# Substitutions in a minibinder against a Bacteroidota hemerythrin-like domain-containing protein

Target sequence: MENTVIYDSDLHFEHKQWKRELEFWQDELKTFKHRLSELIGRYEDQEVLAKLEHFQNEFILHGSIIEELEETIDEHESNMAEHSKVGEEALDVALVNKHVEFRKKMETQRQIYADLKKNFYEFLTEYWT

Starting minibinder, 75 residues: GESPEEVLRELFALGRRRIAESRGAKRPFRERQLGRLVARFLRQLEAARTDGRAARRLPRAFEDFVEDARAVLPN

Predicted structure:
């Protein structure tokens, strides 16, 4: 049985930090897509185009994953607000468990995205100029 | 009124026509990417029929589709 004490203010704080992080990821993806568009215009080599196609598909996929994560946070905030309106009972275990599960999802997606960025920067270094 | 699916098919046809009128080795690449973008948005449309979260995301999903398609279409 989990023995973690999590307060309402701790959940709100973490949600805010995650939302800022996800917004930053969206801004980064927009920049990367612009960079891809430039490279697509510069290269005719089929091996290069295949790599560009791969990154475009990955950035589009991650964009949709980020949107889903943002919506899930909004749902958690809405559920917390509704629970608070019904009474002063402590945060129920289900809300806390969903938050902890989402934290793990954020940690996983953060690493996946970091790896994608690393691969993209390595690609850019190879084909820049 | 046109359905969202009909609008999307018209946009796809327009994009394919622009690609076909262009010349160069990149036409197969552009066609593949446009096709993937269309297929993805069709899945988002289908999901929105039964999922309120997906339905609320459609306006942004369409804007993203247009921006992504612009990146793969010829100038």

The site on this hemerythrin-like protein was mostly helical. Target K30, K33 and H34 formed a basic patch, I40, L49 and I60 offered hydrophobic surface, and E53, E67, E70 and E71 supplied negative charge. A loop carrying target Y43, E44 and D45 completed the site.

The binder faced it with helices 2 and 3. From helix 2, K26 hydrogen-bonded to the backbone of target I40 and G41, F29 lay against target I40 and E53, and R32 formed a salt bridge with target E53. From helix 3, D68 paired with target K33.

All structures and binding outcomes here came from computation, and none was measured. Each mutant was compared with its parent sequence, meaning the best design up to that point.

## E67F

Replacing binder E67 with phenylalanine gave a mutant that scored far below the parent sequence. The glutamate, on helix 3, had only grazed target K30. An aromatic ring could in principle lie along a lysine side chain, but this mutant could not be placed reliably on the target, and so faint an original contact did not explain the drop.

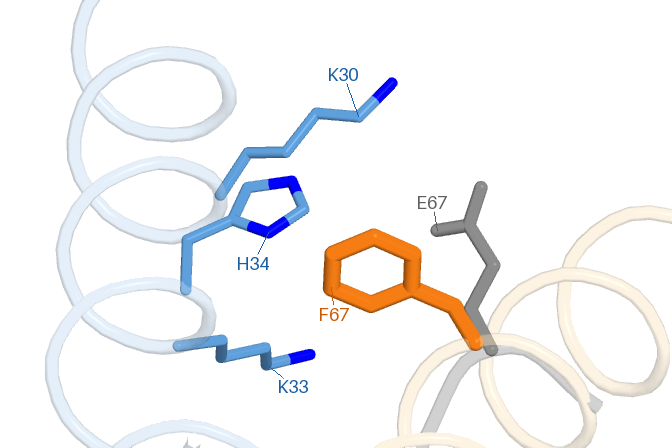
E67F overlaid on the parent pose near target K30, K33 and H34, with the old side chain gray, the new one orange and target residues blue. The close-ups each come from a single predicted structure, whose polar contacts are dashed; the text follows the consensus of the predictions, so the two can differ.

## E67W

E67W was also predicted to bind far worse. Tryptophan put a still larger ring where glutamate had skimmed target K30, and no dependable complex emerged. Added bulk or lost charge might have been responsible in this background, but the contacts could not settle it.

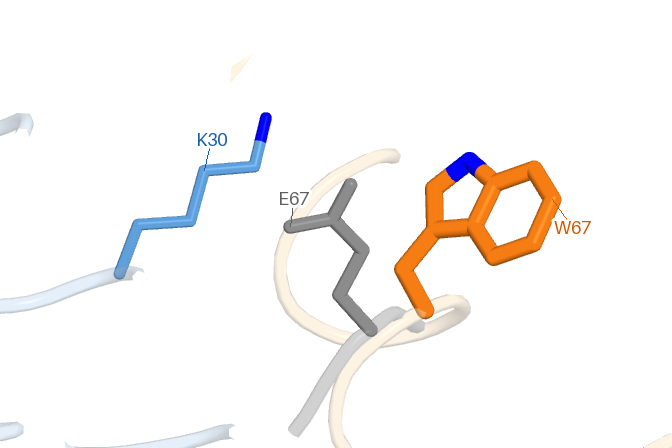
E67W superimposed on the parent pose, beside target K30.

## R36E

The calculation strongly disfavored R36E. Binder R36 had rested against target N57 from helix 2, whereas the mutant had no well-defined binding mode. With target E53 nearby, reversing the charge plausibly introduced repulsion.

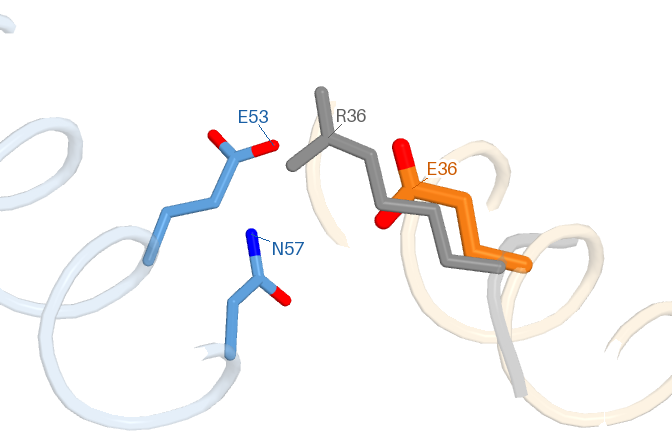
R36E laid onto the parent pose, with target E53 and N57.

## R57E

R57E, a charge reversal on helix 3, scored far below the parent sequence. The arginine had lain against target E71, on an acidic stretch that included target E67. The mutant's placement was uncertain, but another carboxylate would probably have been unwelcome there.

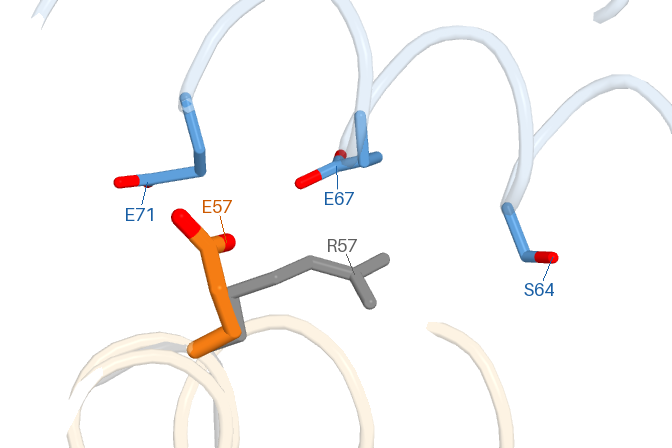
R57E overlaid on the parent pose, with target S64, E67 and E71.

## R32F

The R32F mutant was predicted to bind much worse. Binder R32 had made a salt bridge with target E53, which phenylalanine could not reproduce. Losing that pair was a likely reason why no convincing complex was found.

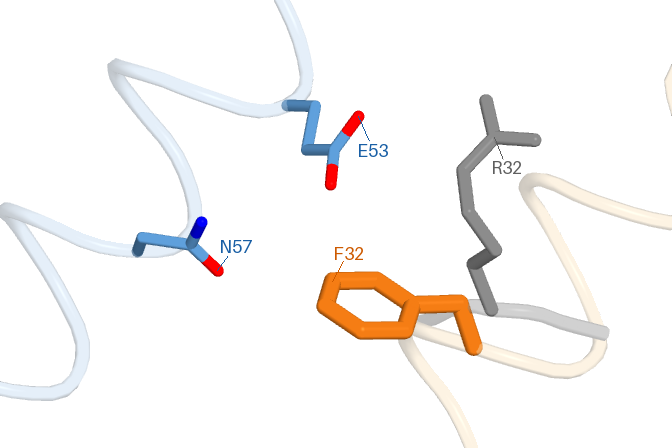
R32F shown with target E53 and N57.

## A71V

A71V scored far above the parent sequence and was carried forward. The alanine, near the end of helix 3, had scarcely reached target S37 and I40. Valine nestled against target K33, L36, S37 and Q56, suggesting that its two extra methyl groups filled space that alanine had left open.

Elsewhere, binder F29 gained contact with target L49 and binder R53 formed a salt bridge with target E71, while binder L37 lost contact with target I60. A small addition thus appeared to adjust how both helices sat.

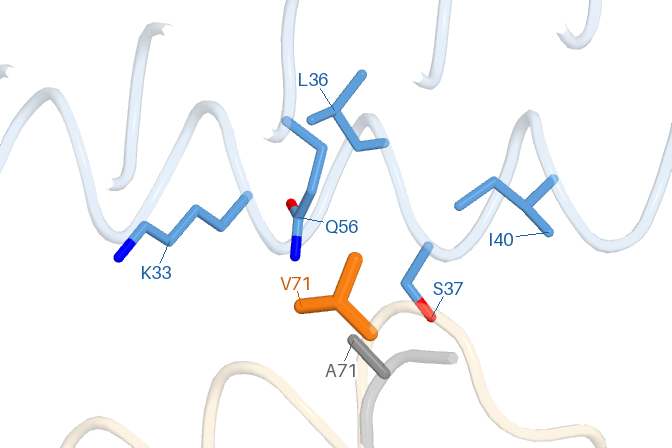
A71V among target K33, L36, S37, I40 and Q56.

## R32I+R36Q+R53Y

Made on the new A71V parent sequence, R32I+R36Q+R53Y was heavily disfavored. Binder R32 had paired with target E53, binder R36 had hydrogen-bonded to target N57, and binder R53 had bridged to target E71 and E75. The mutant yielded no trustworthy arrangement. Removing three positive charges opposite an acidic surface was a reasonable explanation, though the cost could not be divided among the substitutions.

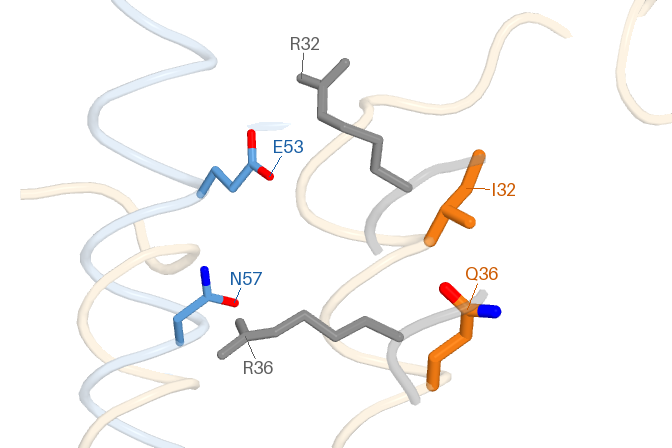
R36Q and R32I superimposed on the parent pose, with target E53 and N57.

## K26R+F29Y+Q33L

K26R+F29Y+Q33L fell far below the parent sequence in the calculation. Binder K26 had hydrogen-bonded to the backbone of target I40 and G41, binder F29 had covered target I40, L49 and E53, and binder Q33 had hydrogen-bonded to target N57. The mutant could not be positioned with confidence. A bulkier cation, an added hydroxyl or a missing amide could each have disturbed this face of helix 2.

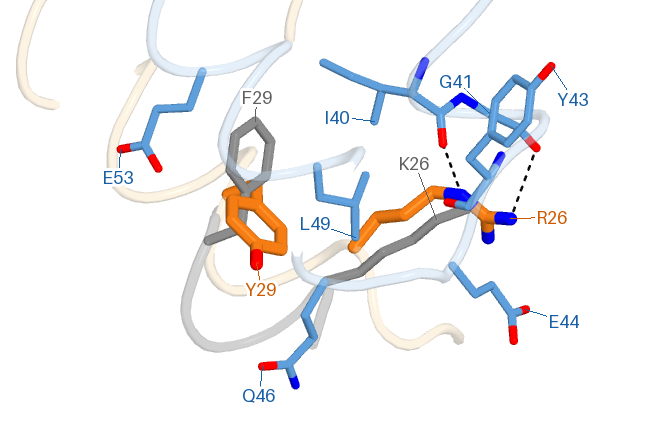
K26R and F29Y with target I40, G41, Y43, E44, Q46, L49 and E53.

## R57Q

R57Q scored about level with the parent sequence and was not kept. Arginine had formed a salt bridge with target E71, while glutamine only brushed target E68 and E71. New salt bridges from binder R53 to target E68 and from binder R56 to target E71 may have compensated. Together with R57E on the earlier parent, this suggested that the position tolerated a neutral side chain much better than an acidic one.

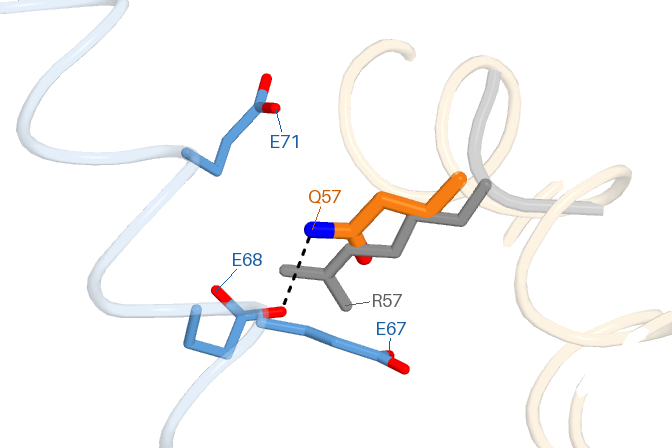
R57Q beside target E67, E68 and E71.

## K26W

K26W was predicted to bind worse. Lysine had hydrogen-bonded to the backbone of target I40 and G41 and leaned on target E44. Tryptophan instead contacted target I40, G41, Y43, L49 and L52 and hydrogen-bonded to the Y43 backbone. Binder F29 shifted from target L49 to L52, and binder P74 reached target I40.

The broader packing apparently did not repay what was lost. Backbone carbonyls at the end of a helix are good partners for an ammonium group, which may be why lysine suited this spot.

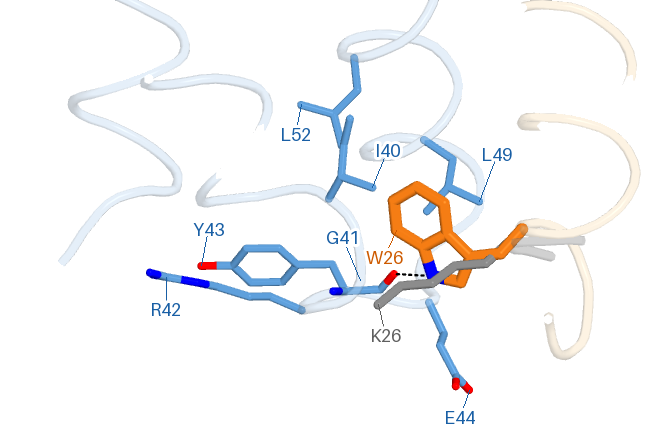
K26W with target I40, G41, R42, Y43, E44, L49 and L52.

## F29M

The calculation placed F29M far below the parent sequence. Phenylalanine had spanned target I40, L49 and E53, and with methionine the binding geometry was unresolved. Both side chains are hydrophobic, so the flat, rigid shape of the ring probably mattered.

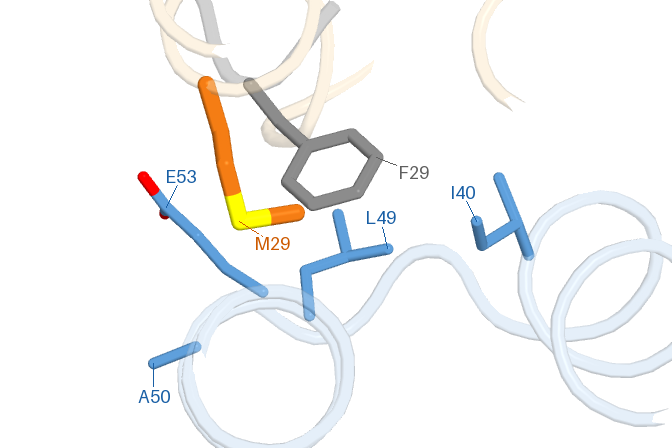
F29M laid onto the parent pose, with target I40, L49, A50 and E53.

## A25E

A25E scored below the parent sequence. Alanine had sat against target Q46. The glutamate made a backbone hydrogen bond with that residue, and binder L37 regained contact with target I60, but the new carboxylate lay close to target E44. Repulsion there may have outweighed the gains.

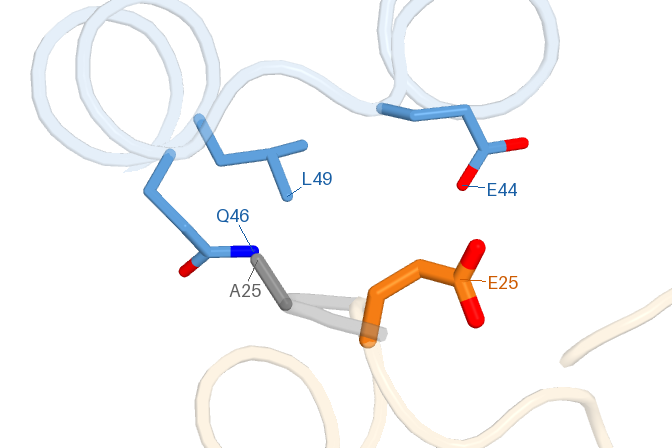
A25E near target E44, Q46 and L49.

## F62K+E67F+D68N

F62K+E67F+D68N was predicted to bind better and became the parent sequence, retaining A71V. Binder position 62 had no persistent target contact before or after. Binder E67 had also lacked one, whereas F67 lay against target K30, K33 and H34, where lysine methylenes and a histidine ring could accommodate an aromatic group.

Binder N68 exchanged the aspartate's salt bridge with target K33 for a hydrogen bond, stayed against target I60 and added a backbone hydrogen bond with target Q56. Binder V71 gained a backbone hydrogen bond with target S37, and binder P74 met target I40. No single substitution could claim the gain, but the contrast with E67F alone showed how much the surrounding sequence mattered.

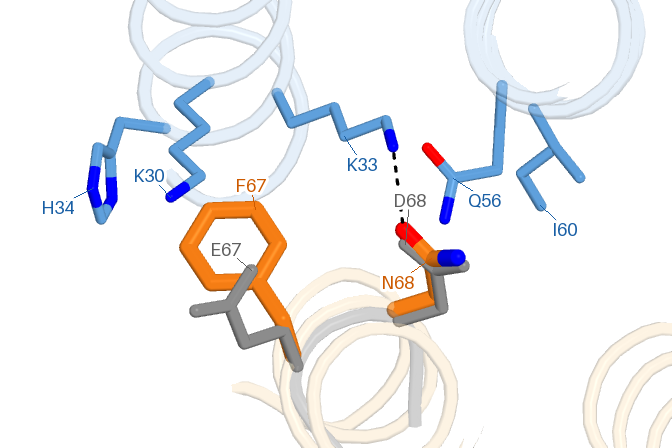
D68N and E67F with target K30, K33, H34, Q56 and I60.

## N68D

The reversion N68D was strongly disfavored. Asparagine had engaged target K33, Q56 and I60, and restoring aspartate left no reliable model of the complex. This isolated N68 as important alongside binder K62 and F67. Earlier parents had accommodated D68, so one possible reading was that aspartate combined poorly with an aromatic neighbor at binder position 67, which would also fit E67F and E67W.

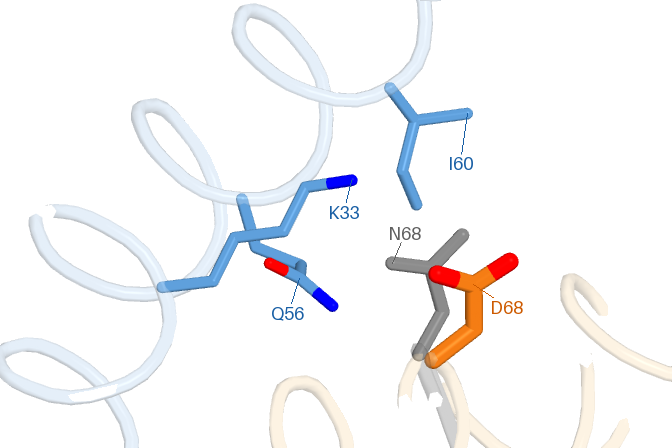
N68D overlaid on the parent pose, with target K33, Q56 and I60.

## F29Y+R32Y+V71E

F29Y+R32Y+V71E scored far below the parent sequence. It added a hydroxyl to the ring facing target I40 and L49, removed the charge paired with target E53, and put a carboxylate where valine had fitted against target K33, S37 and Q56. No credible placement resulted. Burying glutamate could have been costly, but either tyrosine might also have contributed.

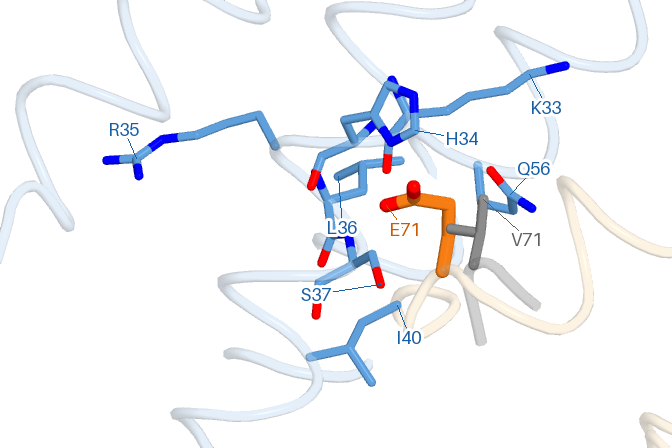
V71E superimposed on the parent pose, with target K33, H34, R35, L36, S37, I40 and Q56.

## R32V

Predicted binding was much worse with R32V. Valine could not maintain the salt bridge to target E53, and the mutant's position on the target was indeterminate. A large aromatic and a small aliphatic residue had now both fared badly as single substitutions, pointing to arginine's charge and reach as the likely requirement.

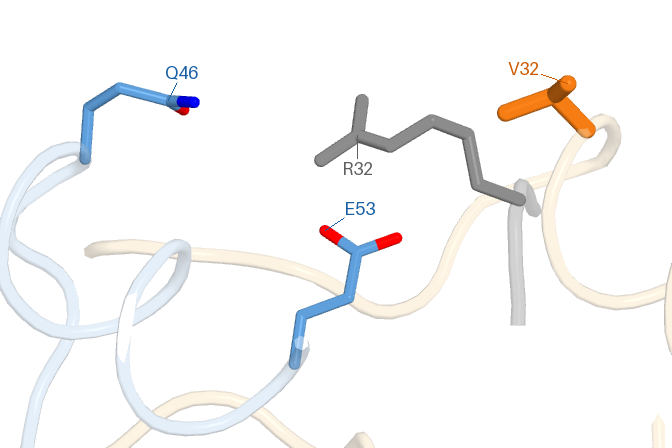
R32V laid onto the parent pose, with target Q46 and E53.

## L45V

The calculation favored L45V, and it was carried forward. Neither leucine nor valine at this helix 2 position kept a stable contact with the target, and the only new contact was between binder P74 and target G41. The smaller side chain may have altered the binder's internal packing, but the contacts did not establish a cause.

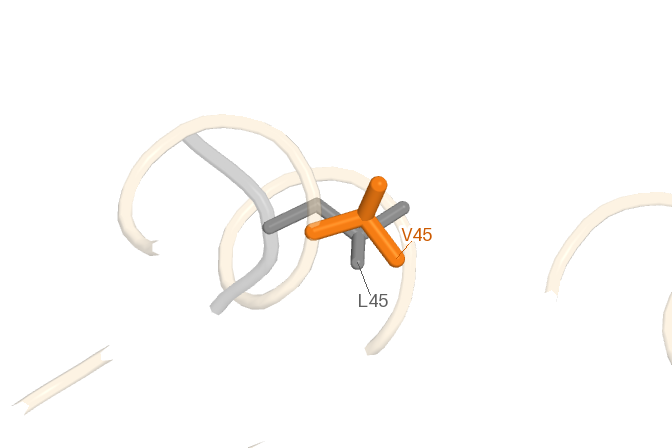
L45V, with no target residue close enough to be drawn.

## R53K

R53K left predicted binding essentially unchanged, so the parent sequence was retained. Arginine had lain against target E71 and formed a salt bridge with it, while lysine paired with target E75 instead. This acidic stretch seemed able to offer a partner to either cation.

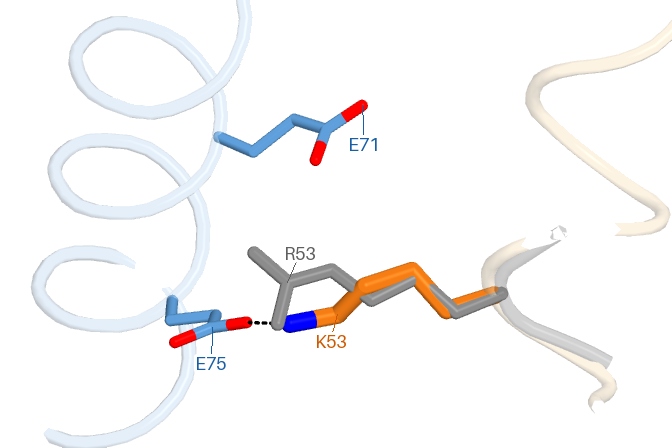
R53K beside target E71 and E75.

## The final design: L45V+F62K+E67F+D68N+A71V

The best design of the series scored far above the starting minibinder, and its interface was modelled with confidence.

Final sequence: GESPEEVLRELFALGRRRIAESRGAKRPFRERQLGRLVARFLRQVEAARTDGRAARRLPRAKEDFVFNARVVLPN

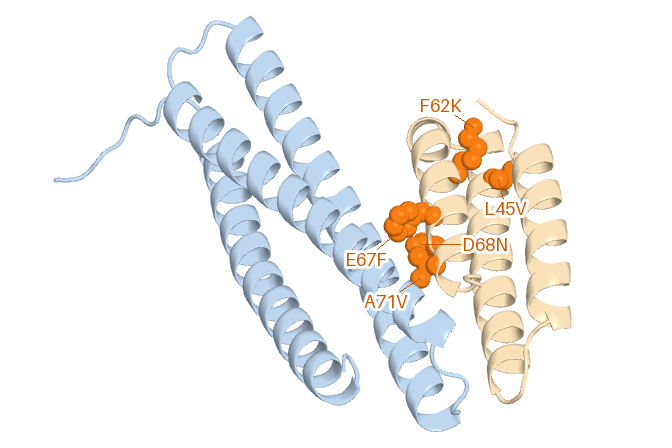
The whole final complex, with the target pale blue, the binder pale orange and the side chains that differ from the start as orange spheres.

## What this target wanted from a binder

On binder helix 2, the predictions favored lysine at 26 for the backbone of target I40 and G41, phenylalanine at 29 over target I40 and L49, and arginine at 32 for target E53. Binder Q33 and R40 added hydrogen bonds to target N57 and S64, respectively, although neither was varied alone.

On helix 3, they favored a compact hydrophobic side chain at 71, where valine against target K33, S37 and Q56 gave the largest single gain. Phenylalanine at binder 67 suited target K30, K33 and H34 in a design that also carried K62 and the neutral amide N68. Away from the interface, valine was preferred to leucine at binder 45.

Opposite the target's acidic stretch from E67 to E75, the calculation was more forgiving. Binder R53, R57 and R60 supplied positive charge, and either lysine at 53 or glutamine at 57 was tolerated.

The predictions argued against acidic residues at binder 25, 36 and 57, all near target glutamates, and against aspartate at binder 68 beside an aromatic residue at 67. They also disfavored trading the polar contacts of binder K26 or R32 for hydrophobic side chains, or the ring of binder F29 for a flexible methionine.